# Mutating an antibody Fv against a HicB family antitoxin

The target was a HicB family antitoxin from a Lactobacillaceae toxin-antitoxin system. Its modeled binding site comprised strands bearing aromatic and aliphatic side chains, bordered by polar loops and charged helical residues.

Target sequence: MVEKKSGNIALRIDPELHEKITRLAAADQRSVNSYITKVLEKNVENSSFEDRQFVGTTVPGRKINDKNGLVDVSGIYYRYLIEDNQKVDKTANYVILEASGNVLTLRKIEETN

Starting Fv: VH: QVQLVQSGAEVKKPGSSVKVSCKASGGTFNEYAFSWVRQAPGQGLEWMGWIIVQLGYANYAQKFQGRVIITADESSNTAYMELNSLKSEDTAVYYCAKGLLIEIGGIPPVNPDILDIWGQGTMVTVSS VL: DIVLTQTPLSLPVSLGDQASISCRSSQSLLDDDGENYLHWYLQKPGQSPKLLIYKASNRASGVPDRFSGSGSGTDFTLKISRVEAEDLGVYFCSQNYESFLITFGAGTKLELK

All structures and binding outcomes were computed predictions, not measurements. Numbering was sequential along each chain, with binder residues labeled heavy or light.

## Round 1. Heavy Leu55Glu and Gly105Tyr

Heavy Leu55 lay against target Leu70, Arg79 and Asn102, with a backbone hydrogen bond to Arg79, while heavy Gly105 grazed target Glu50. Together, Leu55Glu and Gly105Tyr were predicted to hinder binding severely. No reliable pose emerged. A charge beside target Leu70 or added bulk in CDR-H3 could have been responsible.

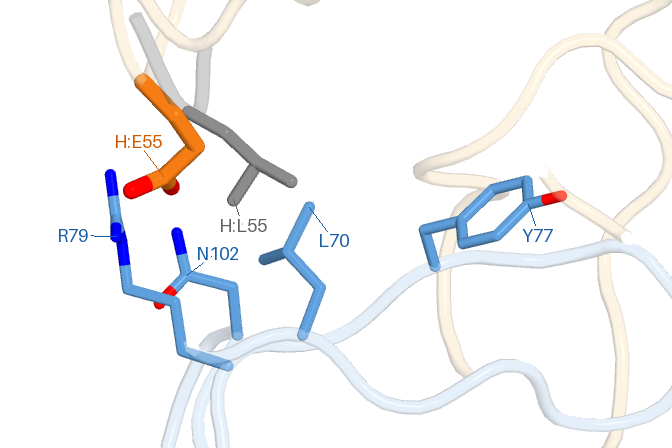
Heavy Leu55Glu overlaid on the earlier pose, with the old side chain gray, the new one orange, and target Leu70, Tyr77, Arg79 and Asn102 blue. Only one of the repeated predictions is pictured each time, with dashes for its possible hydrogen bonds; the discussion ignores those that don't recur across predictions.

## Round 2. Heavy Tyr57His

Heavy Tyr57 in CDR-H2 contacted target Leu70 and hydrogen-bonded to Asn68. Tyr57His made the binder inferior to the current lead in predicted binding. The variant could not be placed reliably, but the more polar histidine may have been a poorer partner for target Leu70.

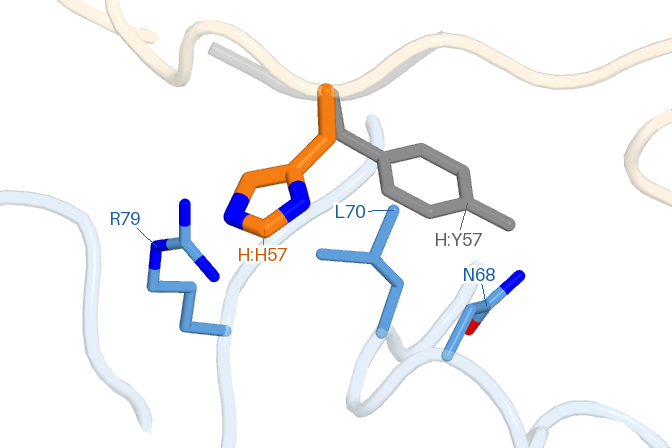
Heavy Tyr57His overlaid on the earlier pose, with target Asn68, Leu70 and Arg79.

## Round 3. Heavy Pro109Arg

Heavy Pro109 in CDR-H3 had no consistent target contact. The computed outcome of Pro109Arg was a large improvement, and the variant became the current lead.

In a shifted pose, the arginine formed a salt bridge with target Glu50, rested on Ile76 and Tyr78, and hydrogen-bonded to Asn102 and the Gly101 backbone. Its long stem and charged tip probably suited this mixed surface, outweighing the contacts lost between heavy Leu55 and target Arg79 and between heavy Ile107 and target Gly101.

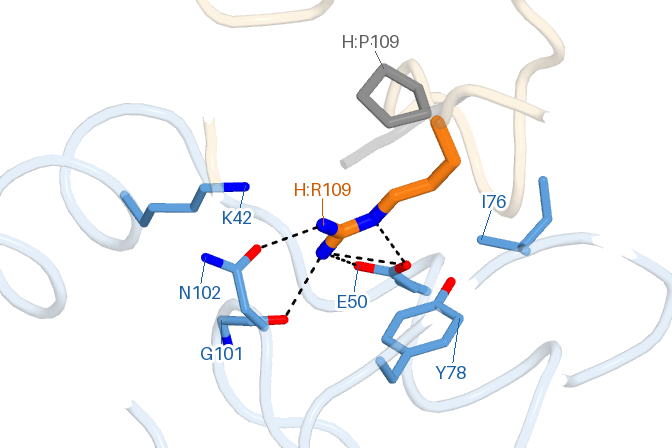
Heavy Pro109Arg near target Glu50, Ile76, Tyr78, Gly101 and Asn102, with the old binder overlaid on the new pose.

## Round 4. Heavy Ile107Arg

Heavy Ile107 now leaned on target Glu50. Ile107Arg left the predicted interaction essentially unchanged and was not kept. The arginine only brushed target Asn46 and Glu50, suggesting that a nearby opposite charge offered little without a salt bridge.

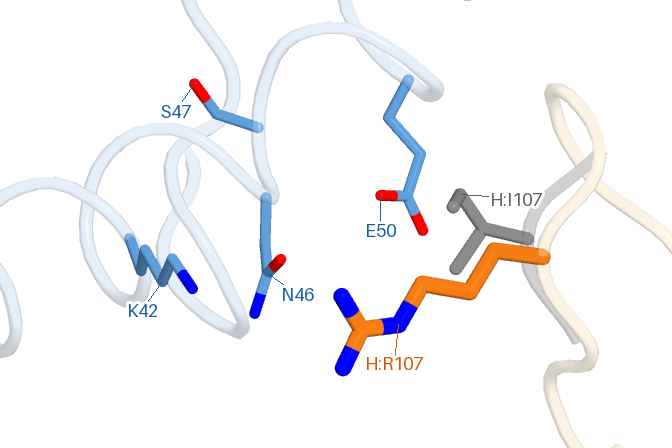
Heavy Ile107Arg with target Lys42, Asn46, Ser47 and Glu50.

## Round 5. Heavy Asn111Arg and Asp113Asn

Heavy Asn111 touched target Gly75, and heavy Asp113 hydrogen-bonded to target Tyr77. Predicted binding strength with Asn111Arg and Asp113Asn was lower than for the current lead. The new asparagine kept the hydrogen bond, whereas the arginine merely skimmed target Ser74, Gly75 and Ile76. Either a poor fit at this loop or the lost negative charge may have mattered.

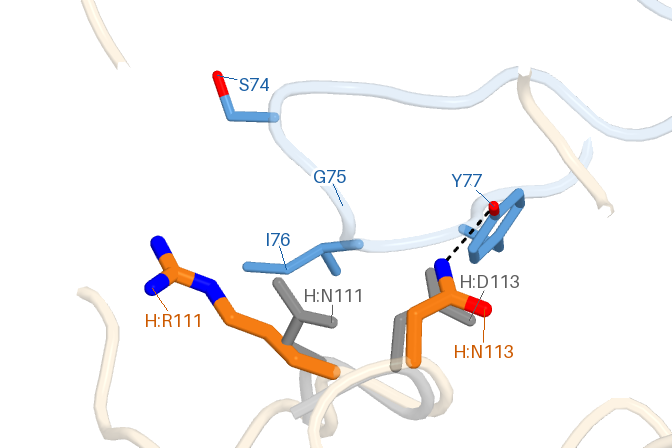
Heavy Asn111Arg and Asp113Asn with target Ser74 through Tyr77.

## Round 6. Heavy Asp113Leu

Heavy Asp113Leu replaced the carboxylate bonded to target Tyr77. The mutation sharply compromised predicted affinity and left the pose uncertain. A leucine side chain cannot hydrogen-bond, so the tyrosine probably lost an important polar partner.

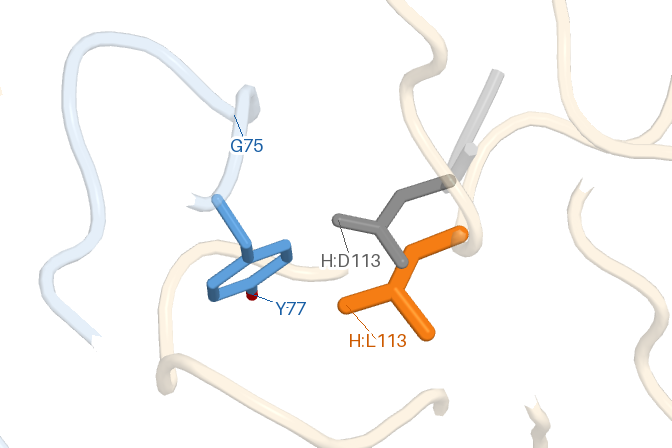
Heavy Asp113Leu with target Gly75 and Tyr77.

## Round 7. Heavy Leu55Phe and light Asp31Ser

Heavy Leu55 contacted target Tyr77, Arg79 and Asn102, and light Asp31 formed salt bridges with target Arg62 and Lys63. For this binder, Leu55Phe with Asp31Ser was predicted to hinder binding.

The pose moved, setting the phenylalanine against target Leu70, Arg79 and Asn102 and breaking the hydrogen bond from heavy Tyr57 to target Asn68. The serine scarcely reached target Lys63. The missing salt bridges were a plausible cause, though inseparable from the ring's added bulk.

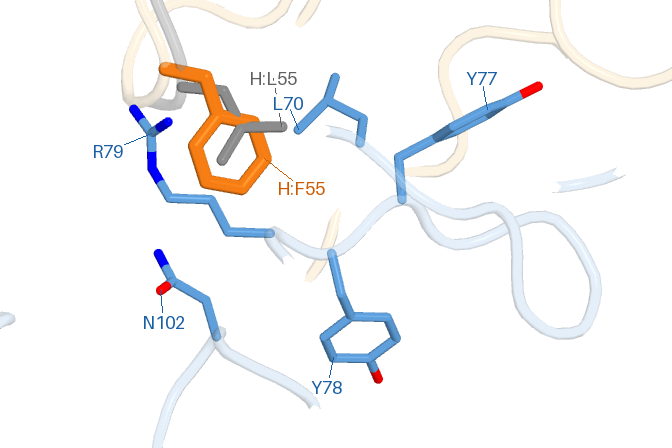
Heavy Leu55Phe near target Leu70, Tyr77, Arg79 and Asn102, with the old binder overlaid on the new pose.

## Round 8. Light Asp32Pro and Asp33Glu

Light Asp32 touched target Pro60 and paired with Arg62, while light Asp33 hydrogen-bonded to target Ser74. Asp32Pro with Asp33Glu left the binder inferior to the current lead in modeled binding. Both positions largely disengaged, and neighboring light Asp31 lost both salt bridges. The rigid proline or the longer glutamate may have disturbed this acidic CDR-L1 loop.

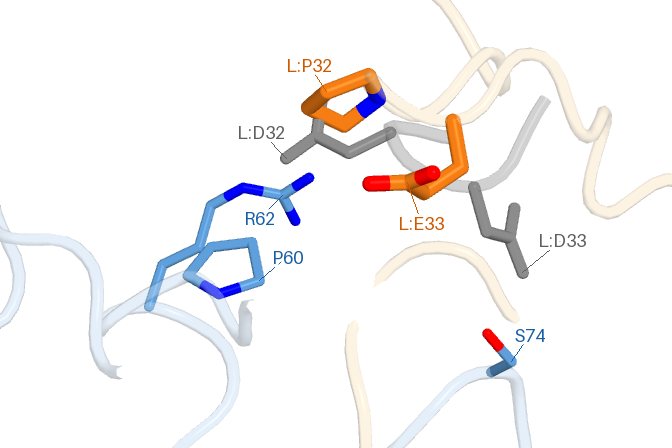
Light Asp32Pro and Asp33Glu with target Pro60, Arg62 and Ser74.

## Round 9. Heavy Gln54Glu and Tyr57Val

Heavy Gln54 rested against target Asn102, and heavy Tyr57 still engaged target Asn68 and Leu70. The predicted outcome of Gln54Glu with Tyr57Val was an improvement, and both joined heavy Pro109Arg in the current lead.

The glutamate hydrogen-bonded to target Asn102. The valine stayed against target Asn68 and Leu70 without the tyrosine's hydrogen bond, and heavy Trp50 gained contact with target Leu70. Nonpolar packing thus seemed more important at heavy position 57 than that bond, although neither mutation could be credited alone.

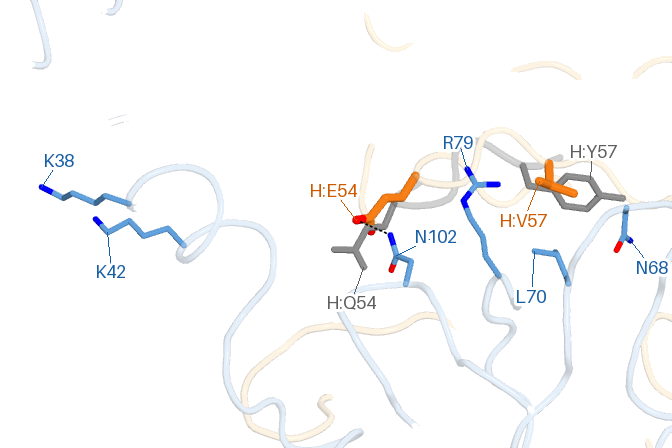
Heavy Gln54Glu and Tyr57Val with target Asn68, Leu70, Arg79 and Asn102.

## Round 10. Heavy Ile102Val

Heavy Ile102 sat against target Ile76. Ile102Val left the predicted interaction about as strong and was not adopted. Valine preserved the contact, so the extra methylene appeared dispensable.

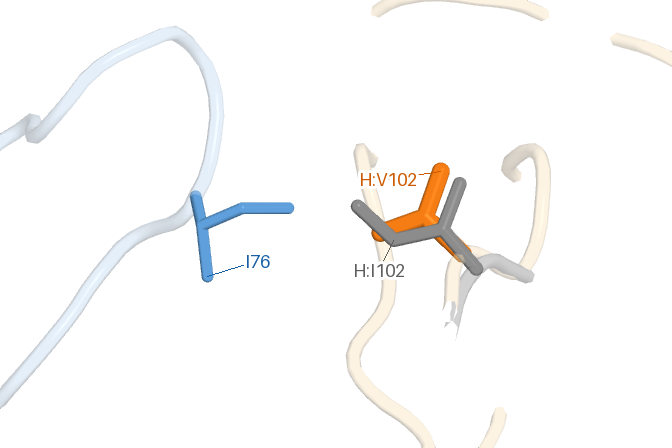
Heavy Ile102Val with target Ile76.

## Round 11. Heavy Tyr32Phe and light Tyr37Lys

Heavy Tyr32 made no lasting contact, whereas light Tyr37 touched target Ser74. Computed binding strength with Tyr32Phe and Tyr37Lys seemed level with the current lead, which was retained. The phenylalanine remained unengaged, and the lysine approached the like-charged target Lys63. Light Asp33 gained packing against target Ser74, but two hydrogen bonds to target Asn102 disappeared. These contacts did not readily explain the neutral result.

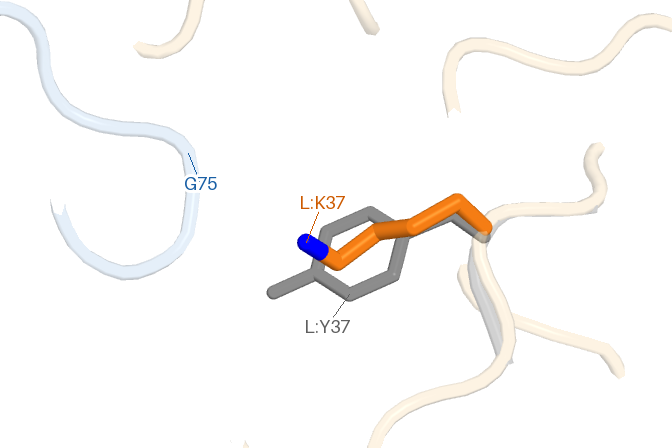
Light Tyr37Lys near target Gly75, with the old binder overlaid on the new pose.

## Round 12. Light Ser99Leu

Light Ser99 in CDR-L3 lay against target Asp72 and hydrogen-bonded to it. The Ser99Leu mutation greatly compromised predicted affinity. No dependable pose was obtained, but a larger, nonpolar side chain probably crowded the carboxylate while depriving it of a donor.

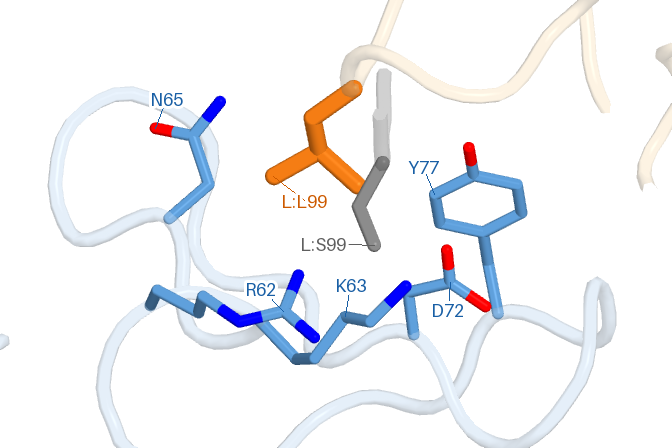
Light Ser99Leu with target Lys63, Asn65, Asp72 and Tyr77.

## Round 13. Light Tyr37Thr and Phe100Leu

Light Tyr37 touched target Ser74, while light Phe100 contacted target Asn65, Leu70 and Tyr77, with a backbone hydrogen bond to the last. Tyr37Thr with Phe100Leu hindered modeled binding. The threonine made no stable contact, and the leucine lost both target Leu70 and the hydrogen bond. Two heavy-chain bonds to target Asn102 also vanished. The smaller side chains presumably filled the interface less well.

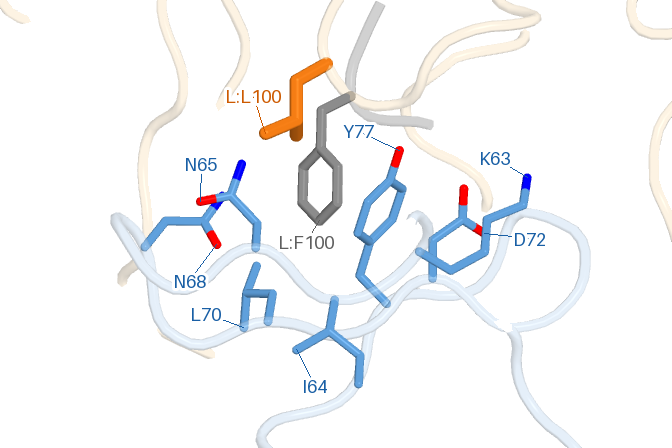
Light Phe100Leu with target Asn65, Leu70 and Tyr77.

## Round 14. Heavy Asn111Asp and light Asp33Glu

Heavy Asn111 hydrogen-bonded to the target Gly75 backbone, and light Asp33 to target Ser74. Asn111Asp with Asp33Glu was predicted to make the binder inferior to the current lead. Both bonds disappeared, as did the light Asp31 salt bridges. Aspartate lacks asparagine's donor group, which may explain the loss at target Gly75. Both variants carrying light Asp33Glu lost those salt bridges, implicating its extra length without isolating it.

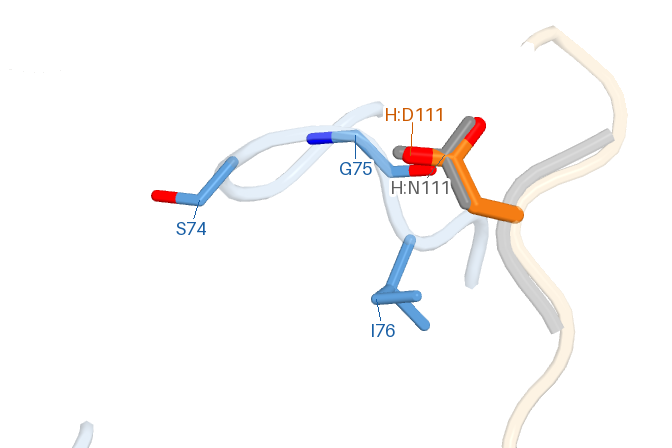
Heavy Asn111Asp with target Ser74, Gly75 and Ile76.

## Round 15. Heavy Ile107Arg

In the current lead, heavy Ile107 only grazed target Glu45. The computed outcome of Ile107Arg was again no appreciable change, and it was set aside. The arginine made glancing contact with target Asn102, consistent with a peripheral position.

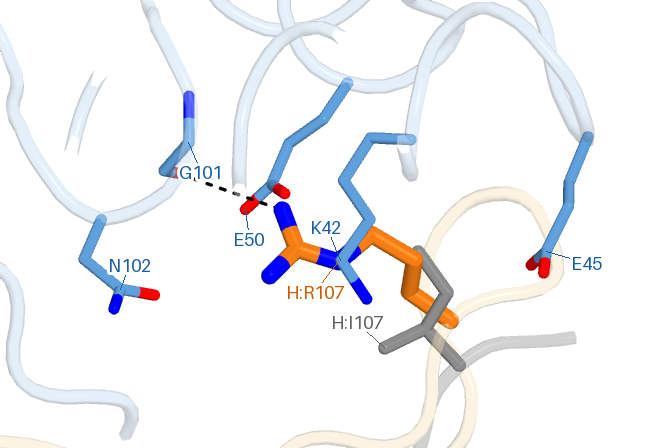
Heavy Ile107Arg with target Glu45, Glu50, Gly101 and Asn102.

## Round 16. Heavy Ile52Lys and Ile107Met

Heavy Ile52 packed against target Tyr77, and heavy Ile107 brushed target Glu45. Ile52Lys with Ile107Met greatly weakened the predicted interaction. The lysine hydrogen-bonded to the target Tyr77 backbone, the methionine found no regular partner, and heavy Leu55 lost contact with target Leu70. Because heavy position 107 had tolerated arginine, placing a charge in the hydrophobic cluster was the likelier cause.

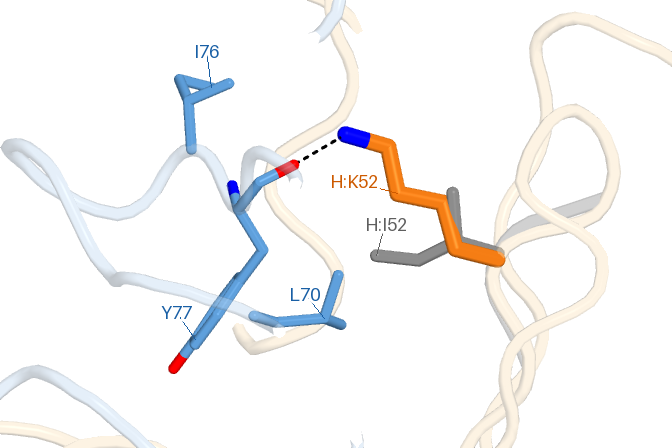
Heavy Ile52Lys with target Leu70, Ile76 and Tyr77.

## Final design and target preferences

The best design came from round 9 and carried heavy Gln54Glu, Tyr57Val and Pro109Arg. It was predicted to bind far better than the starting Fv, with moderate confidence in its interface.

Final Fv: VH: QVQLVQSGAEVKKPGSSVKVSCKASGGTFNEYAFSWVRQAPGQGLEWMGWIIVELGVANYAQKFQGRVIITADESSNTAYMELNSLKSEDTAVYYCAKGLLIEIGGIPRVNPDILDIWGQGTMVTVSS VL: DIVLTQTPLSLPVSLGDQASISCRSSQSLLDDDGENYLHWYLQKPGQSPKLLIYKASNRASGVPDRFSGSGSGTDFTLKISRVEAEDLGVYFCSQNYESFLITFGAGTKLELK

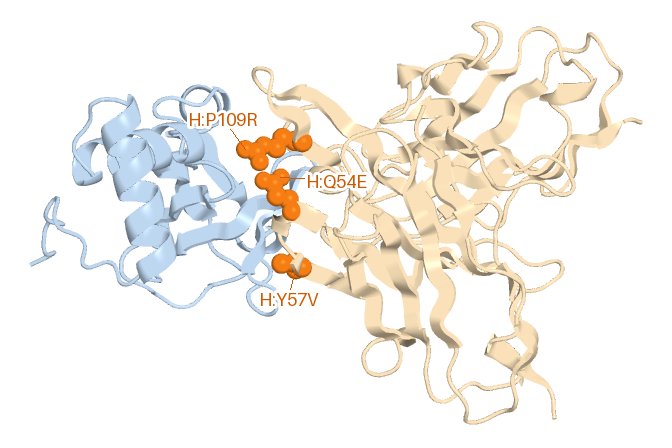
The final complex, with the target pale blue, the binder pale orange and the mutated side chains as orange spheres.

The predictions most clearly favored arginine at heavy 109, spanning target Glu50, Ile76, Gly101 and Asn102. They also favored hydrophobic cover for target Leu70 and Tyr77, supplied by heavy Trp50, Ile52, Leu55 and Val57 and light Phe100, with the valine's benefit seen only alongside heavy Glu54. Around this core, they preferred short polar side chains: heavy Asn111 for target Gly75, heavy Asp113 for target Tyr77, light Ser99 for target Asp72, and the light Asp31 to Asp33 loop for target Arg62, Lys63 and Ser74.

Valine at heavy 102 and arginine at heavy 107 were tolerated without gain. The predictions argued against leucine at heavy 113 or light 99 and, from paired mutations only, against charge at heavy 52 or 55, a smaller residue at light 100, and changes to the three light-chain aspartates.